Designing a nanobody against an anti-sigma F factor antagonist

The target is stage II sporulation protein AA from Paenibacillus, the anti-sigma F factor antagonist that helps regulate spore formation.

Target sequence: MSEQPLQIETRKFPSGMVLKLEGDLSKAAEGKLIAGFEQESELGRSIRFLALDLTKVDYINSGGMAVLIRLARMGSKAGVHTFAWGITPHYEKLFRMVGLTEFMMIYPNEFAVMQRIEALEL

Starting nanobody: QVQLVESGGGLVQAGGSLRLSCAASGSVSSDSIMGWYRQAPGKQRELVAAIFGDGDAVYADSVKGRFTLSRDNAKNTVYLQMNSLKPEDTAVYYCNVIQYPDYWGQGTQVTVSS

This is the structural model for those sequences.
């Protein structure tokens, strides 16, 4: 088994996808995260929603924060609503301080995110 | 399993400077994200600055350009240099490990007089 870098599990639905992240979020995650978003665009599929499950993210460094900001900004430019859950209130304050919450909405859990997505689809 | 000791507070005139220290002990590592919070009378604790393991720091808008956060991983210590202090900076200042927020020290009082 190779070293365990960040693992990304993708769950697709008709209007978007859920990315479940596990491990350390660093600059090394940029390729996987950005490529997934670009692949959907190249296949002509116009997703409306991107949801990040951060429950199993152990650590986020400054590079990982920059990757999240880049992903959320790319989504915003493309009309994609970006959501996240699975972080503590302390991490949420840090996300707000770095400007990430301008492009990403934080919810308490997946159920709350999916309720919001359903409301937006009406 | 984490102990945090803040120091360096005091009474200072507006426009002055103070340097706060936070010595961490126990189960902390160079990967820990260290945050400085402050709590003014009658207000909630607010995060004012945070520093990542690699030394990158971020700041609240209210302190940006005036406060500088640094760390010494060999000593498990972070430093908050506070310049151009204002009366609204008056608060008890606390450090905390953002990944493990249950551990708090007693804080250090900063009082800025006009």
């Amino acid at each position: 088994m190779s070293e365990q870098p960040l693992q990304i599990e993708t769950r697709k639905f008709p209007s978007g996808m859920v990315l479940k992240l596990e491990g350390d979020l660093s600059k090394a995650a940029e390729g996987k995260l950005i490529a997934g978003f670009e692949q959907e665009s190249e296949l002509g599929r116009s997703i409306r929603f991107l949801a990040l499950d951060l429950t199993k993210v152990d650590y986020i460094n400054s590079g990982g924060m920059a990757v999240l900001i880049r992903l959320a900004r790319m989504g915003s430019k493309a009309g994609v609503h970006t959501f996240a859950w699975g972080i503590t209130p302390h991490y949420e304050k840090l996300f707000r301080m770095v400007g990430l919450t301008e492009f990403m909405m934080i919810y308490p859990n997946e159920f709350a995110v999916m309720q919001r997505i359903e409301a937006l689809e009406l | 399993q984490v102990q945090l000791v803040e120091s360096g507070g005091g009474l200072v005139q507006a426009g002055g400077s103070l340097r706060l220290s936070c010595a961490a002990s126990g189960s902390v590592s160079s990967d820990s994200i260290m945050g400085w919070y402050r709590q003014a009378p009658g207000k909630q604790r607010e995060l004012v600055a945070a520093i990542f393991g690699d030394g990158d720091a971020v700041y609240a808008d209210s302190v940006k350009g005036r406060f500088t956060l640094s760390r010494d991983n060999a000593k498990n210590t972070v430093y908050l240099q506070m310049n151009s202090l204002k009366p609204e900076d008056t608060a008890v200042y606390y450090c905390n490990v953002i990944q493990y927020p249950d551990y708090w020290g007693q804080g250090t009082q900063v009082t800025v007089s006009s």

The site combines a loop around Tyr59 with helices bearing Ser62, Met65 and the stretch from His90 to Val98. Numbering runs sequentially along each chain, without an antibody scheme. All structures and binding effects here are computed, and none has been tested experimentally.

Each variant edits the nanobody and is compared with the working design, the best so far. Edits come in groups, so their separate effects remain uncertain.

Problem: What do Asp31→Phe in CDR1 and Gln99→Phe in CDR3 do?

Solution: The variant scores far below the start. Both original residues rest against the target's Tyr59, and Gln99 also meets its Tyr91. The new rings may be too bulky, but the variant cannot be placed reliably.

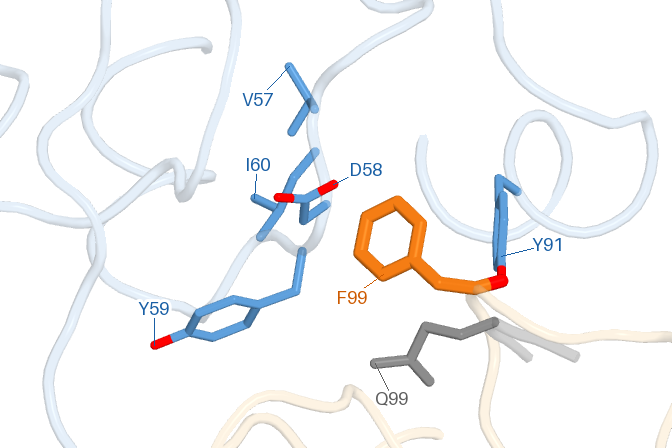
Gln99→Phe near the target's Tyr59 and Tyr91, with the old side chain gray, the new one orange and target residues blue. These views use one predicted model apiece and draw its polar contacts as dashes; some don't hold up in repeat predictions, and the text doesn't count them.

Problem: How about Asp31→Asn with Asp56→Phe in CDR2?

Solution: The modelled interaction gets stronger, and this becomes the working design. Asn31 lets go of the target's Tyr59, while Phe56 stays against its Ser62 without aspartate's hydrogen bond. The contacts don't explain the gain, though shedding negative charge may help.

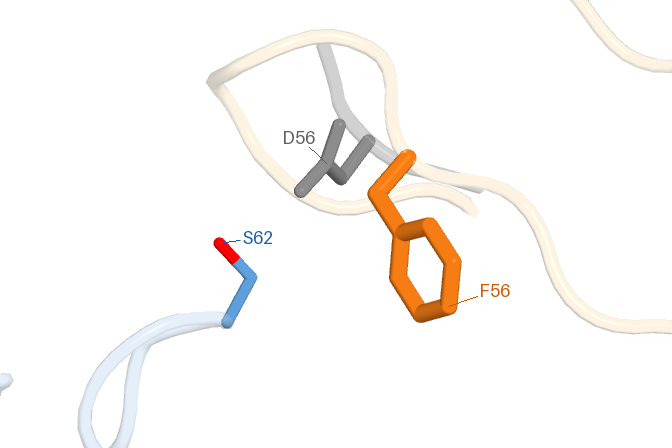
Asp56→Phe beside the target's Ser62.

Problem: What follows from Asn31→Gln plus Tyr100→Arg and Asp102→Asn in CDR3?

Solution: The variant comes out ahead in the prediction, and its edits carry forward. The nanobody shifts. Where Tyr100 hydrogen-bonds to the target's Tyr59, Arg100 instead forms a salt bridge with its Asp58 and bonds to the backbone of Leu54, Thr55, Val57 and Gly86, a natural use of arginine's charged tip. Position 31, previously free, now meets the target's Asn61 and bonds through its backbone to Ser62. Position 102 makes no lasting contact either way.

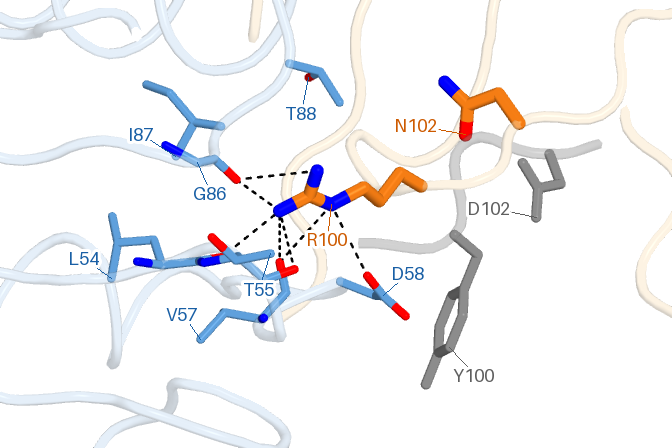
Tyr100→Arg and Asp102→Asn with the target's Thr55, Asp58 and Thr88, the old binder overlaid on the new pose.

Problem: Where do Ser29→Ile in CDR1 and Phe52→Leu in CDR2 lead?

Solution: The variant ranks worse in the prediction. Phe52 lies against the target's Ser62, Met65 and Val98, whereas leucine loses Met65 and only grazes the others, suggesting a poorer fit. Ile29 gives up serine's faint contact with the target's Tyr59.

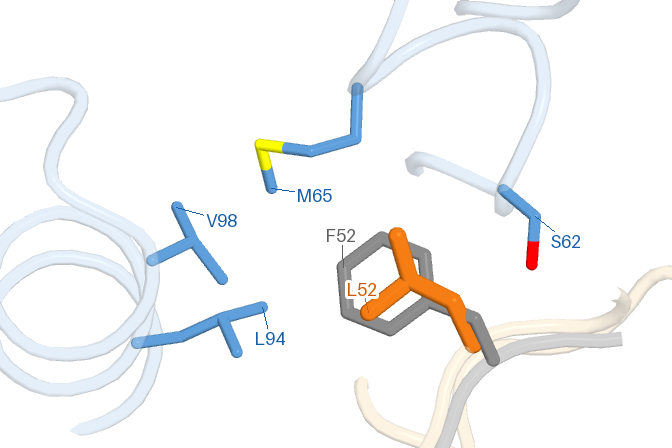
Phe52→Leu among the target's Ser62, Met65, Leu94 and Val98.

Problem: What happens with Ile33→Thr in CDR1 and Gly53→Ser in CDR2?

Solution: They are predicted to impair binding. Ile33 nestles against the target's Asn61, Ser62, Met65 and Leu94, but the smaller, polar threonine just brushes Ile60 and Leu94. The pose moves, and the backbones of nanobody residues 31 and 53 lose their bonds to the target's Ser62.

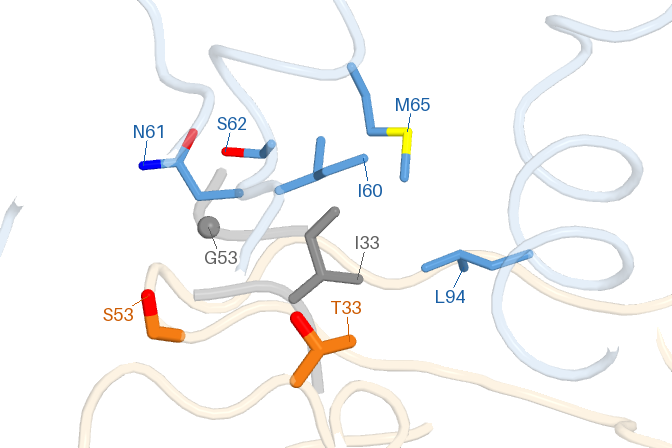
Ile33→Thr and Gly53→Ser near the target's Asn61, Ser62 and Leu94.

Problem: How does Ala50→Val in CDR2 fare with Phe52→Leu and Arg100→His?

Solution: The variant scores far below the working design and has no dependable pose. Histidine is shorter than arginine and mostly neutral, so it probably cannot keep the salt bridge to the target's Asp58. Valine adds bulk near the target's Leu94 and Met97, while leucine removes the ring beside its Met65.

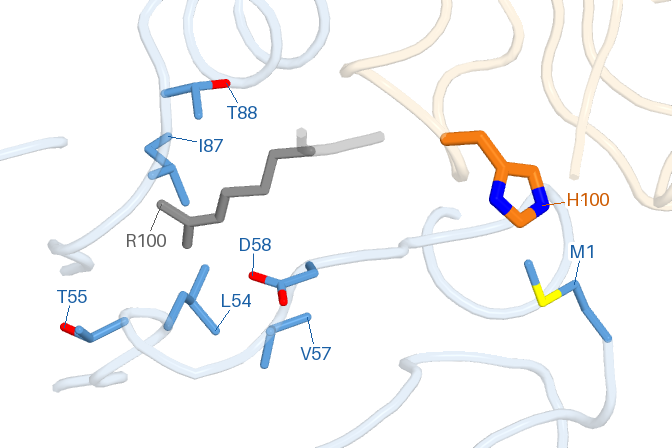
Arg100→His near the target's Thr55 and Asp58, with the variant overlaid on the earlier pose.

Problem: What about Val58→Ile in CDR2 and Ile98→Leu in CDR3?

Solution: The modelled interaction gets much weaker, leaving the placement uncertain. Val58 sits against the target's Met97 and Val98, and Ile98 against its Tyr91 and Leu94. Both edits stay hydrophobic, so shape may be the trouble.

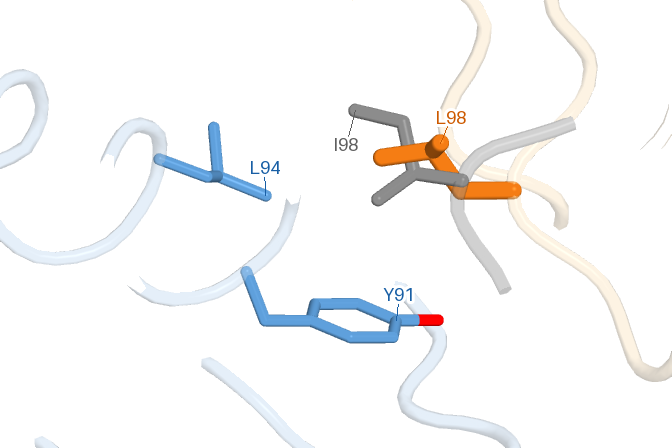
Ile98→Leu beside the target's Tyr91 and Leu94.

Problem: What comes of Tyr59→Gln in the nanobody's CDR2 with Arg100→Lys?

Solution: The pair comes out behind in the prediction. Lysine keeps the salt bridge to the target's Asp58 but loses the backbone bonds to Leu54, Val57 and Gly86, suggesting that charge alone cannot replace arginine's broad tip. The nanobody's residue 59 skims the target's Met97 before and after.

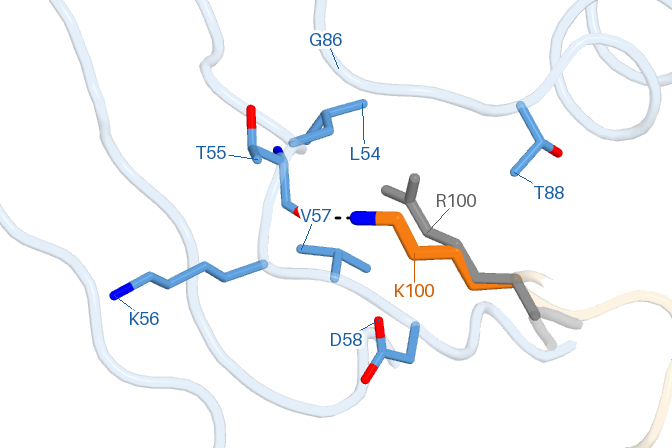
Arg100→Lys with the target's Thr55, Asp58 and Thr88.

Problem: How do Ile33→Thr, Ala50→Lys and Ile98→Arg combine?

Solution: They rank far worse, with no trustworthy pose. All three original residues touch the target's Leu94, at least lightly, and polar or charged replacements probably suit that greasy surface poorly.

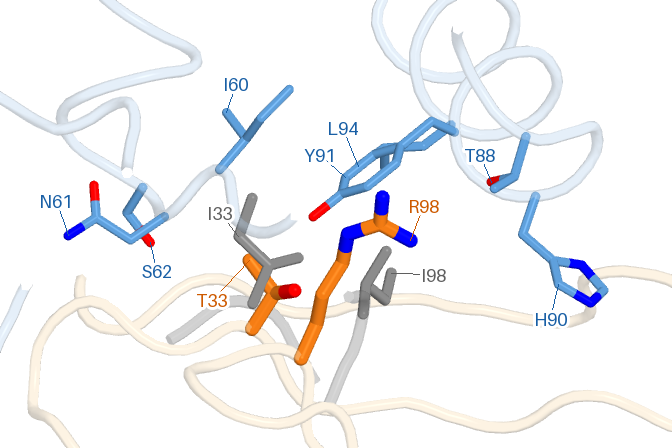
Ile98→Arg and Ile33→Thr near the target's Ser62, Tyr91 and Leu94, with the variant overlaid on the earlier pose.

Problem: What does Phe52→Leu do alongside Val97→Ala in CDR3?

Solution: Predicted binding is greatly impaired. Leu52 keeps the target's Ser62 but loses Met65 and Val98. Ala97 drops a light contact with the target's Tyr59, and the nanobody's Ile98 and Arg100 each lose hydrogen bonding, hinting that Val97 supports CDR3.

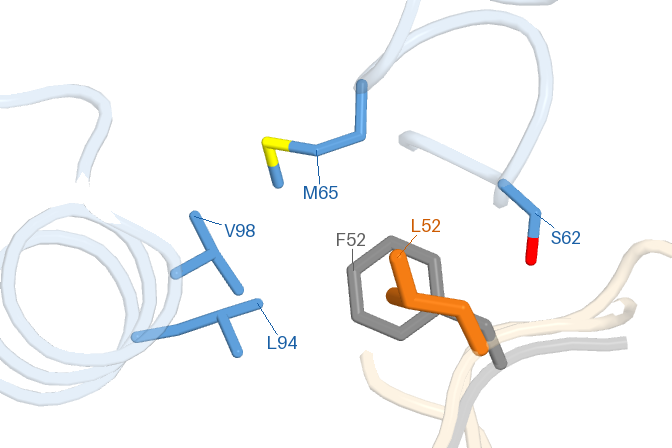
Phe52→Leu with the target's Ser62, Met65, Leu94 and Val98.

Problem: What is the effect of Val58→Thr, Ile98→Thr and Arg100→Met?

Solution: The variant falls far behind in the prediction. Thr58 trades contact with the target's Val98 for a bond to its Met97 backbone, and Thr98 leaves the target's Leu94 while bonding to His90. Uncharged Met100 still touches the target's Asp58 but loses arginine's salt bridge and hydrogen bonds, probably the main cost.

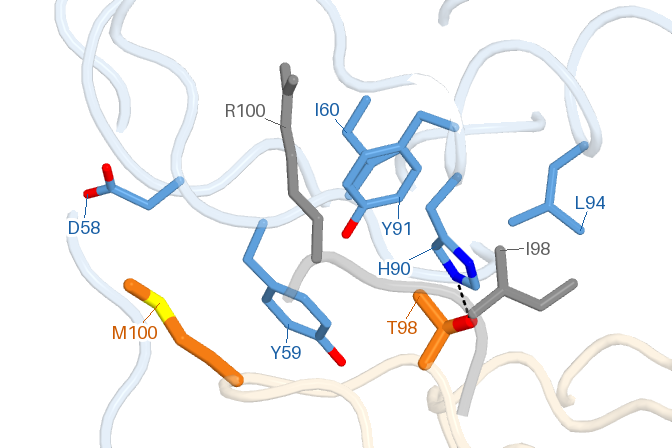
Arg100→Met and Ile98→Thr with the target's Asp58, His90 and Tyr91, the old binder overlaid on the new pose.

Problem: How do Gln31→Asp and Arg100→Tyr fare together?

Solution: The modelled interaction gets weaker. Asp31 keeps the backbone bonds to the target's Ser62 and hydrogen-bonds to Asn61. Tyr100 lies against the target's Met1 and Tyr59, and its loss of the Asp58 network seems the likelier cause.

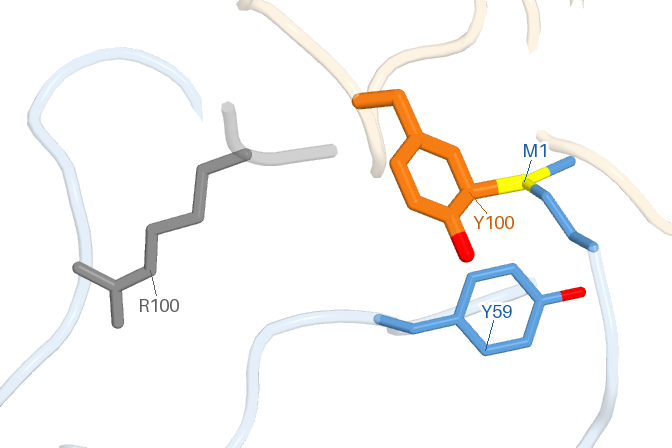
Arg100→Tyr near the target's Met1 and Tyr59, the old binder overlaid on the new pose.

Problem: What happens with Ser32→His in CDR1 and Phe52→Ile?

Solution: The variant scores well below the working design. The larger His32 loses serine's hydrogen bond to the target's Tyr59, and neighboring Gln31 loosens its hold on Asn61 and Ser62. Ile52 retains the target's Ser62 and Val98 but misses Met65.

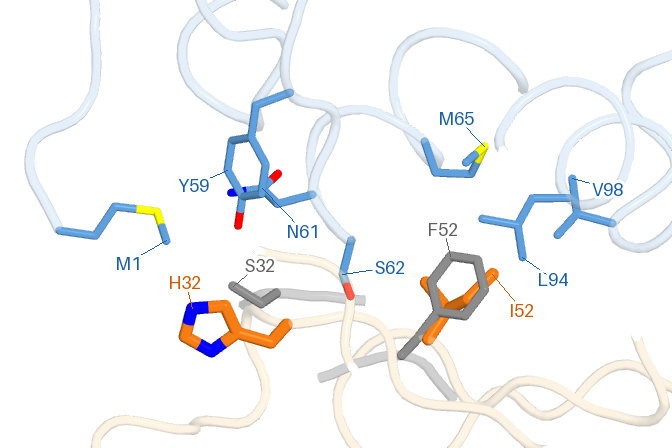
Phe52→Ile and Ser32→His near the target's Tyr59, Ser62, Met65 and Val98.

Problem: And Phe52→Ile with Arg100→Asn?

Solution: This ranks far worse in the prediction. Ile52 again misses the target's Met65. Short, neutral Asn100 makes no lasting target contact, so the whole network around the target's Asp58 disappears.

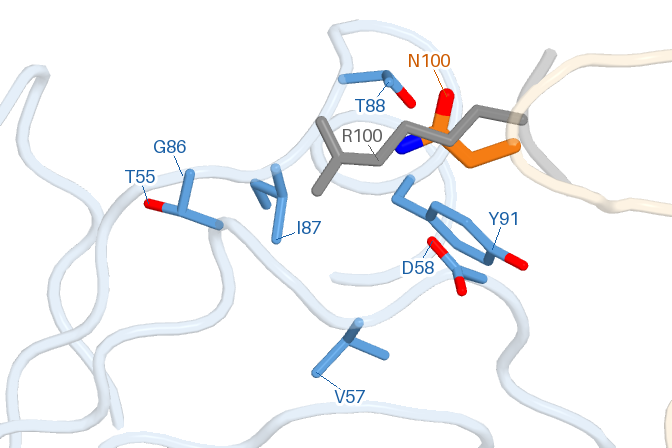
Arg100→Asn near the target's Thr55, Asp58 and Thr88.

Problem: What do Val58→Pro and Ile98→Thr do?

Solution: They are predicted to improve binding and join the working design. Pro58 keeps the target's Met97 but releases Val98. Thr98 gives up the target's Leu94 and a backbone bond to Tyr91, yet stays against that tyrosine and hydrogen-bonds to His90. The nanobody's Gln31, Arg45 and Arg100 gain bonds to the target's Gly63, Lys93 and Ser2, respectively. Thr98 also appears in a poorly ranked variant with Met100, so its value may depend on its partners.

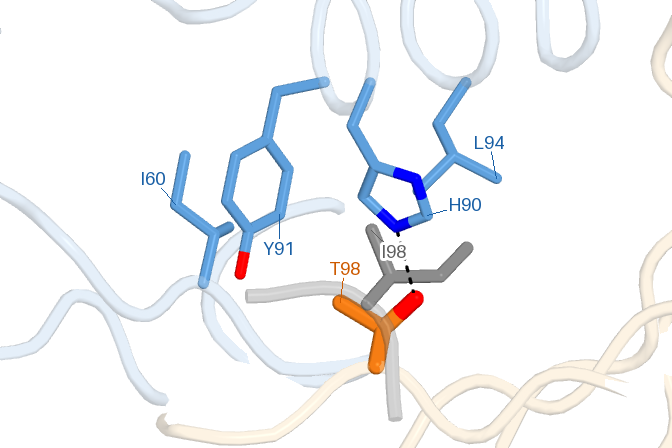
Ile98→Thr beside the target's His90, Tyr91 and Leu94.

Problem: How do Gln31→Gly and Phe52→Ile compare?

Solution: The prediction is about level, and the working design stays. Gly31 loses the target's Asn61 and Gly63 but keeps the Ser62 bonds, which need no side chain. Here Ile52 reaches the target's Ser62, Met65 and Val98, so a ring appears dispensable in this setting.

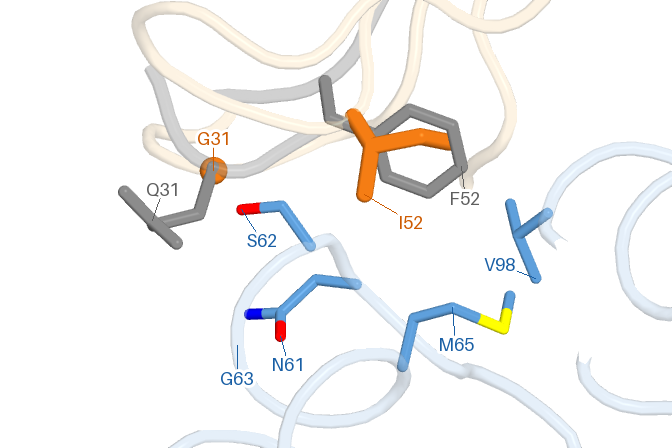
Gln31→Gly and Phe52→Ile with the target's Asn61, Ser62, Met65 and Val98.

The best design overall carries Asp31→Gln, Asp56→Phe, Val58→Pro, Ile98→Thr, Tyr100→Arg and Asp102→Asn. It ranks far better than the start, with a confidently predicted interface.

Final nanobody: QVQLVESGGGLVQAGGSLRLSCAASGSVSSQSIMGWYRQAPGKQRELVAAIFGDGFAPYADSVKGRFTLSRDNAKNTVYLQMNSLKPEDTAVYYCNVTQRPNYWGQGTQVTVSS

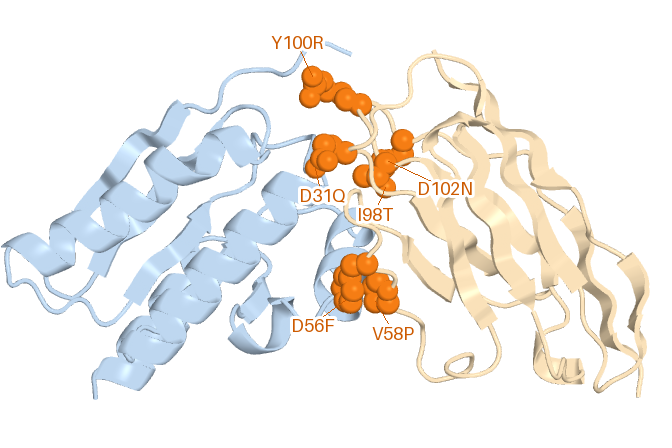
The final complex, with the target pale blue, the nanobody pale orange and side chains that differ from the start as orange spheres.

The predictions favor arginine at nanobody position 100, which in the final model forms salt bridges with the target's Asp24 and Asp58. They also favor backbone bonds from nanobody positions 31 and 53 to the target's Ser62.

The target's Met65, Leu94, Met97 and Val98 appear to want hydrophobic cover, supplied by the nanobody's Ile33, Leu47, Phe52, Phe56 and Pro58. Its His90 takes hydrogen bonds from the nanobody's Tyr37 and Thr98, the latter favored together with Pro58.

Although no edit is tested alone, the predictions argue against replacing the nanobody's Arg100, using leucine at 52 or threonine at 33, placing long charged side chains at 50 and 98, or crowding the target's Tyr59 with new rings.